The target is a phage tail assembly protein from Campylobacter ureolyticus.

Target sequence: MLKKIELEKIEHIFSDGQRVVLNAPTLAQVRKANNKNDDFDKLTSILVDMSNGAMDEVFINALPISEVTKLNQVVAKFITFDEKN

Starting nanobody, numbered sequentially along the chain: QVKLEESGGGSVQAGGSLRLSCAASGHIDSILAMGWFRQVPGKEREGVARIYSIDSDTWYADSVRDRFTISQDNAKNTVYLQMNSLKLEDTAIYYCTLIDVPPFSPFLTIRVWGQGTQVTVSS

Co-folded model of the target and the binder:
């Protein structure tokens, strides 16, 4: 039986100095996010899961847009393929 | 819509140095990463170096590690490649590349390519 692969993770620091740990998303978490209706719901879903619930929907919906934009780039870095890396 | 303007290519003797520059302009949502690929005619294009906008994290191909340095000026949407200790095998067309990310759609990235600049290393 194959063992679960450990996920890469980073610590993200908000502009006010708050910190959250974000884990690389699993295929299941990406699929769950992609089943949402719009891009904000997709981003919220993946952020909740990558933070293991340390950020919830209430927290994310209350974030300044500038903070959401930074989180969006962090997510994109984890999931973007680079051909012949 | 997005334009990449490369400069700094040319001819140099082995052991020499060149510095490539690439400036992005046009309609850019937000830059995830910029970097360089190279291609020798008749061979596959290969990655050289990449730098991420948000944290300046870098990646280098093994063949150029410790000889090439990538850096960025985010205020100018510009990436630089300092190429030191150049070898004959570094002769290639060097292509600047950019990955653009819509602000709220991390699953929809777009890669843009420059026209390329020739680097020729002679003995």

All structures and binding effects described here come from computational prediction, not from experiments.

### Design 1: D29L, A33S, F107W

The binder's D29 and A33, in CDR1, make no steady target contact, while F107 in CDR3 rests against target V30, A33 and I79. Together, the swaps are predicted to be advantageous, and this becomes the incumbent. W107 keeps target I79 and now lies against D39 and K42, while L29 and S33 stay off the interface. The larger ring may suit the aliphatic stem of that lysine, though its contribution is not isolated.

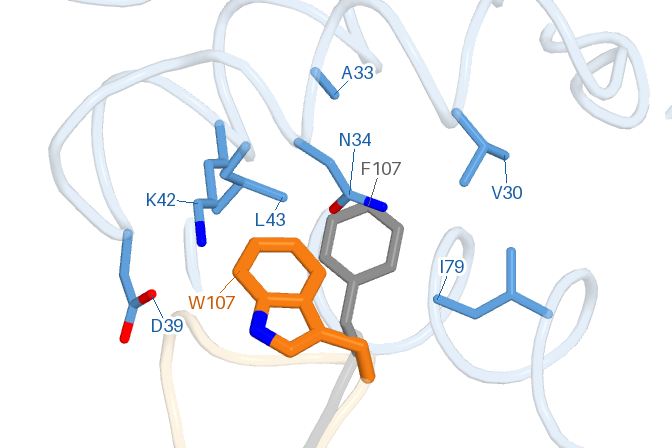
F107W near target V30, A33, D39, K42 and I79, with the old side chain gray, the new one orange and target residues blue. Here and below, any dashes link polar atoms that lie close in one sampled model; the description keeps to bonds found in a majority of the models.

### Design 2: R111F

In the incumbent, CDR3's R111 forms a salt bridge with target E83. Predicted affinity is essentially unchanged, so R111 stays. The phenylalanine only grazes target F81, which suggests that the lost charge pair contributes little.

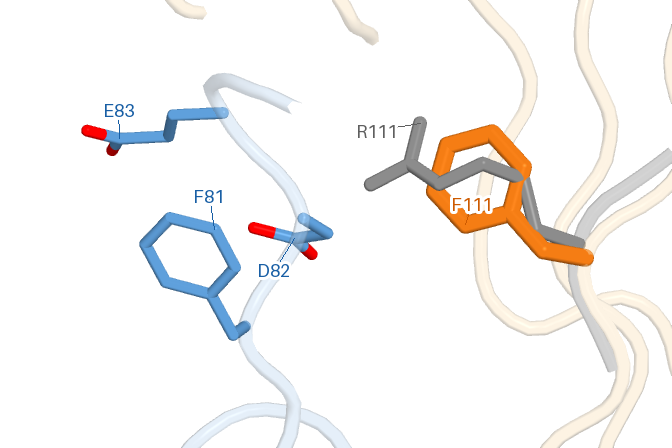
R111F beside target F81, D82 and E83.

### Design 3: T58A, P102S

T58 in CDR2 has no stable contact, and P102 in CDR3 makes a backbone hydrogen bond to target N72. This design is predicted to bind more tightly and takes over. A58 remains out of contact, S102 keeps the bond, and the neighboring P103 backbone now bonds to N72 too, while pairings with target D82 and E83 reshuffle. Removing a proline may let CDR3 settle better against the helix, but T58A could also contribute.

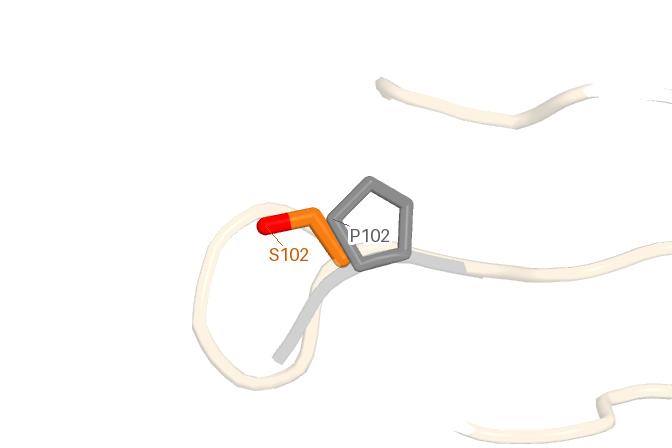
P102S, with no target residue close enough to be drawn.

### Design 4: S30Y, Y52R

CDR1's S30 hydrogen-bonds to target Q73, and CDR2's Y52 leans on target K77. The pair is predicted to be severely damaging. The model finds no reliable binding mode, so there are no new contacts to read. Tyrosine may be too bulky at position 30, or arginine may be repelled by K77.

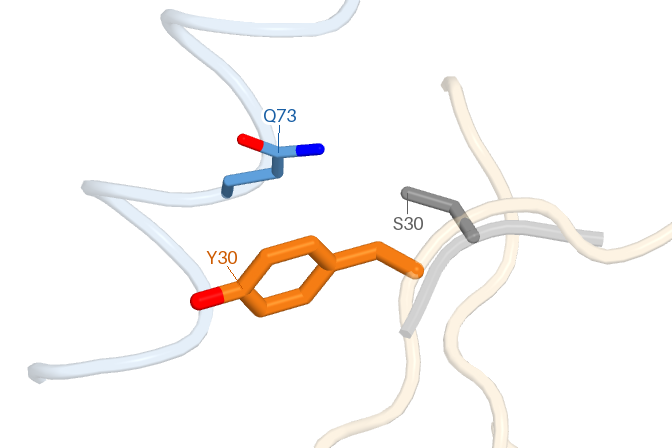
S30Y next to target Q73.

### Design 5: Y52N, F104L, S105Y

Besides changing Y52 on target K77, this alters CDR3, where F104 sits against target F40, I65, V68 and T69, and S105 hydrogen-bonds to target D39 and, through its backbone, N72. Predicted affinity decreases sharply, and the placement of the binder becomes uncertain. Leucine may underfill the largely hydrophobic patch and tyrosine may crowd D39, but losing the Y52 ring could matter as much.

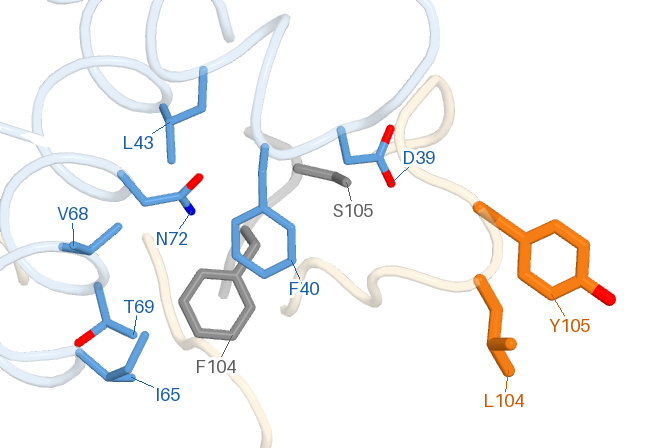
F104L and S105Y overlaid on the incumbent's pose, among target D39, F40, I65, V68 and N72.

### Design 6: S30N, S105G

Both binder serines make hydrogen bonds, S30 to target Q73 and S105 to target D39 and N72. The design is predicted to bind much more weakly. N30 touches Q73 without bonding, and G105 retains only the backbone bond to N72. The small hydroxyls probably supply well-aimed polar contacts, though the pair cannot show which counts more.

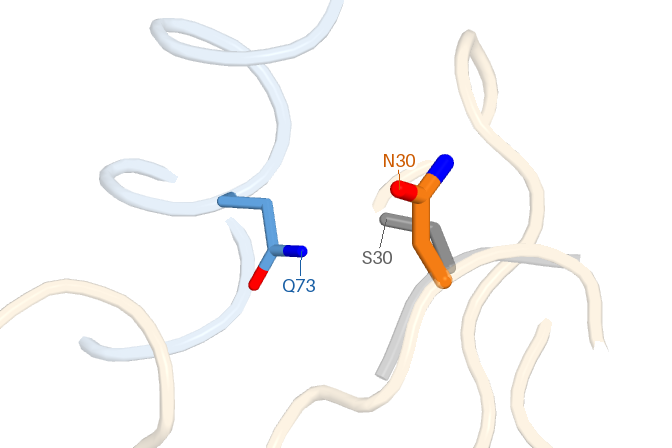
S30N beside target Q73.

### Design 7: L32S, S105E

CDR1's L32 nestles against target A76, K77 and T80, while the S105 side chain bonds to target D39. There is a large decrease in predicted affinity. S32 merely brushes A76, and E105 puts a negative charge beside D39. Lost nonpolar contact and charge repulsion are both plausible causes.

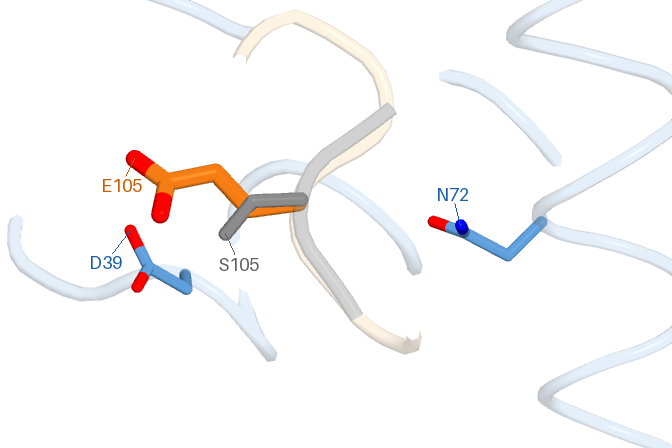
S105E with target D39 and N72.

### Design 8: L32Y, D57Y

L32 covers target A76, K77 and T80, and CDR2's D57 forms a salt bridge with that same lysine. These swaps are predicted to be highly damaging, and no dependable complex emerges. Removing a counter-charge while adding bulky rings around K77 may disrupt that site.

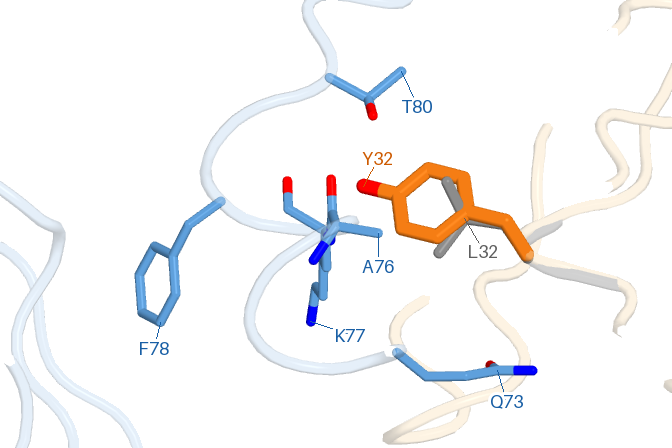
L32Y superimposed on the incumbent's pose, near target Q73, A76, K77 and T80.

### Design 9: I54Q

I54 in CDR2 lies against target K70 and Q73. Predicted affinity increases, making this the incumbent. Q54 keeps those contacts and adds a hydrogen bond to the K70 backbone. An amide probably suits this polar stretch of helix better than a hydrocarbon does. Elsewhere, binder Y52 picks up a bond to target D82, and binder W59 reaches target E83.

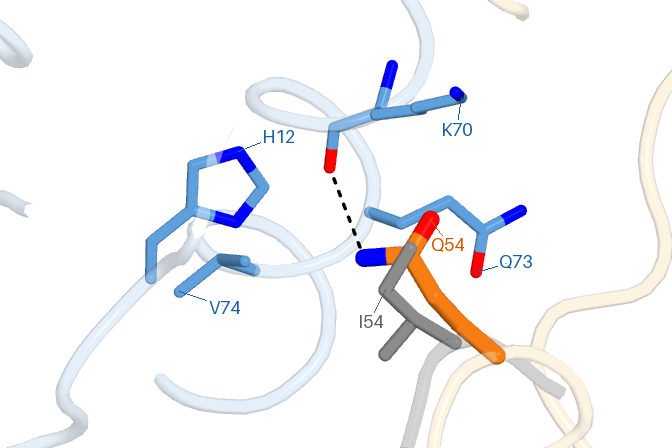
I54Q among target H12, K70, Q73 and V74.

### Design 10: Y52R, S102Y

Y52 now both rests on target K77 and bonds to target D82, while the S102 backbone bonds to target N72. Binding is predicted to be far weaker, with no trustworthy pose. As in design 4, arginine may be unwelcome beside K77, but the bulk added at 102 is also a suspect.

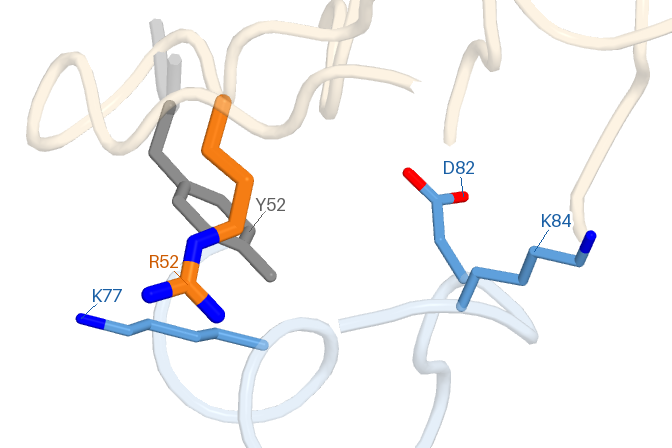
Y52R near target K77, D82 and K84.

### Design 11: Y52I

This swap alone replaces the tyrosine touching target K77 and D82. It is predicted to be very damaging, and the model cannot place the binder convincingly. A flat ring probably lies along the lysine in a way that branched isoleucine cannot. The D82 bond seems a less likely explanation, since design 3 improves while losing it.

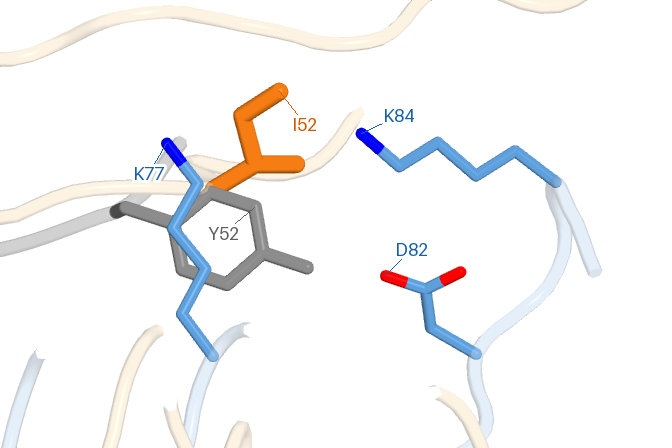
Y52I laid onto the incumbent's pose, with target K77, D82 and K84.

### Design 12: P106K

CDR3's P106 tucks among target L43, N72, V75, A76 and I79. With lysine there, predicted affinity decreases steeply and no credible complex forms. A long, charged side chain is probably a poor match for this mostly nonpolar pocket, and the loop also loses proline's rigidity.

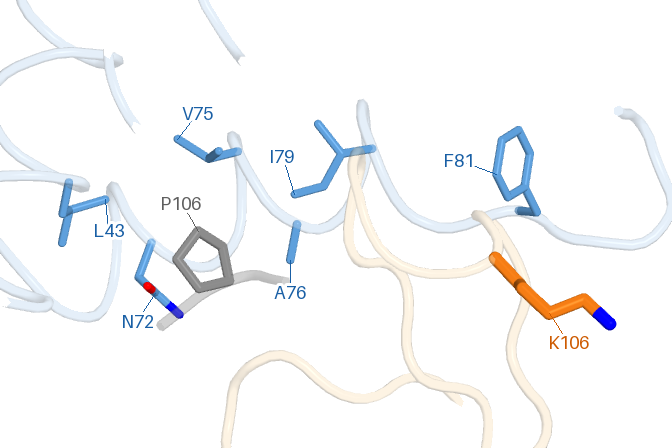
P106K overlaid on the incumbent's pose, among target L43, N72, V75, A76 and I79.

### Design 13: P103T

P103 in CDR3 contacts target N72 through a backbone hydrogen bond. The variant is predicted to bind far more weakly and has no well-defined pose. Threonine could make the same bond, so the contacts do not explain this. The proline may hold the loop in shape.

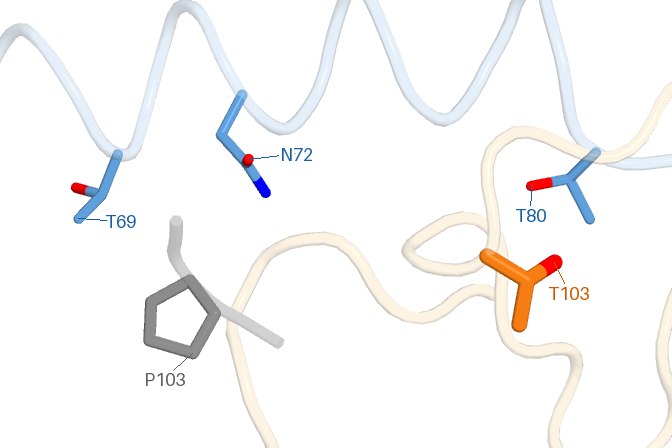
P103T superimposed on the incumbent's pose, near target T69, N72 and T80.

### Design 14: W59Y, I110K

CDR2's W59 lies against target E83 and K84, and CDR3's I110 has no lasting contact. The combination is predicted to be advantageous and becomes the incumbent. Y59 now meets target F81, K110 stays clear of the target, and binder V101 regains target A76. Aromatic pairing with F81 may help, as might replacing a hydrophobic residue outside the interface, but the two are not separated.

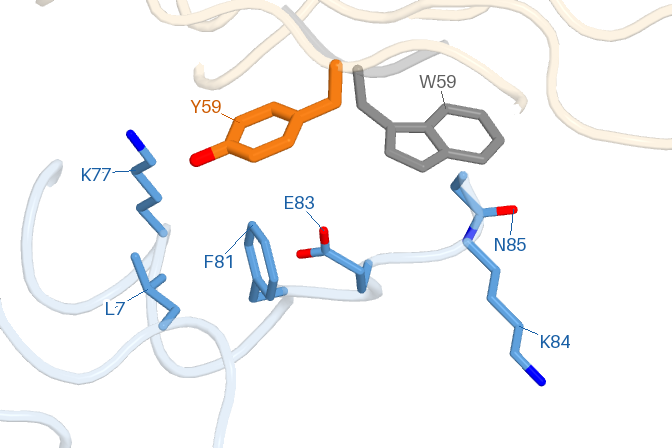
W59Y near target F81, E83, K84 and N85.

### Design 15: L32Y, S102G

L32 now touches target Q73, A76, K77 and T80, and the S102 backbone bonds to target N72. A large loss of affinity is predicted. Y32 gives up Q73 but gains a hydrogen bond to the K77 backbone, G102 keeps its bond, and binder Y59 leaves target F81. These modest shifts hardly account for the drop. Tyrosine may fit awkwardly, or glycine may loosen CDR3.

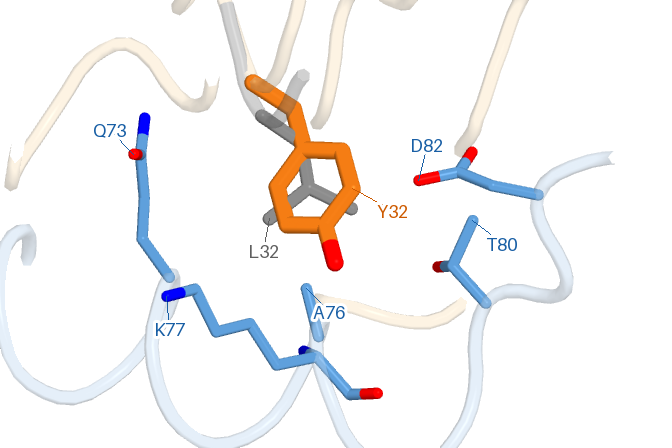
L32Y among target Q73, A76, K77, T80 and D82.

### Design 16: R50K, Y52F, P106R

CDR2's R50 bonds to the backbone of target D82 and touches N85, Y52 rests on target K77, and P106 fills the pocket by target L43, V75 and I79. The set is predicted to be severely damaging, leaving the binding mode unresolved. Given design 12, a long cation at 106 could be enough, so little can be concluded about the two conservative swaps.

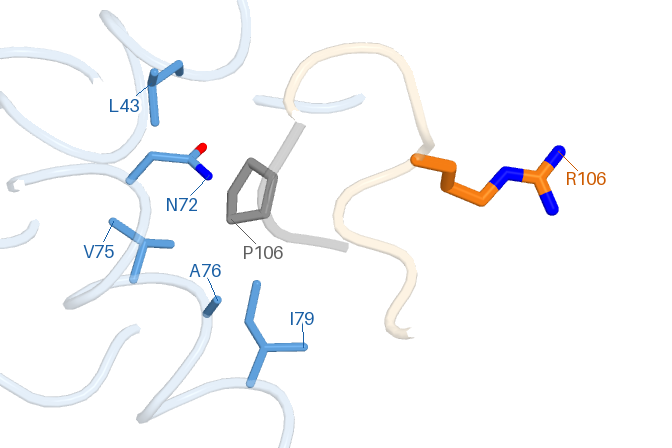
P106R laid onto the incumbent's pose, with target L43, N72, V75, A76 and I79.

### Design 17: L32M, Q54H

L32 spans target Q73, A76, K77 and T80, while Q54 touches Q73 and bonds to the backbone of target K70. This design is predicted to bind more weakly, and the incumbent stands. M32 keeps only A76 and T80, and H54 shifts to target V74 without the hydrogen bond. Either loss could be responsible.

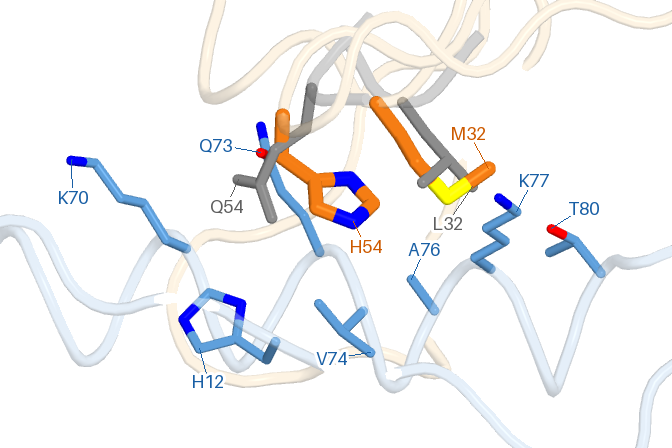
L32M and Q54H near target K70, Q73, V74, A76, K77 and T80.

### What the predictions favor

The best design overall is design 14, carrying D29L, A33S, I54Q, T58A, W59Y, P102S, F107W and I110K. It has a confidently modeled interface and is predicted to bind much more tightly than the starting nanobody.

Its sequence: QVKLEESGGGSVQAGGSLRLSCAASGHILSILSMGWFRQVPGKEREGVARIYSQDSDAYYADSVRDRFTISQDNAKNTVYLQMNSLKLEDTAIYYCTLIDVSPFSPWLTKRVWGQGTQVTVSS

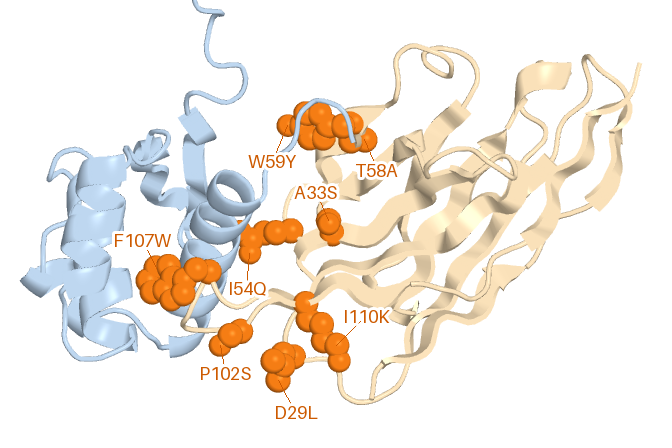
The final complex, with the target pale blue, the binder pale orange and side chains that differ from the start as orange spheres.

The predictions favor a CDR3 that presents its backbone to target N72 and nonpolar side chains to the surrounding helices. That means F104 against target F40, I65 and V68, compact P106 among target L43, V75 and I79, and an aromatic at 107, here tryptophan by target K42. Proline at 103 appears important too.

Around target K77, they favor the binder's Y52 ring, the acidic D55 and D57, and a mid-sized hydrophobic L32. Polar target sites suit well-placed hydrogen-bonding groups: S30 for Q73, S105 for D39 and Q54 for the K70 backbone. Side-chain pairings with the target's D82 and E83 loop come and go and look less important.

Single swaps argue most clearly against lysine at 106, threonine at 103 and isoleucine at 52. Combined swaps also caution against replacing L32 or the serines at 30 and 105, and against placing like charges next to target D39 or K77.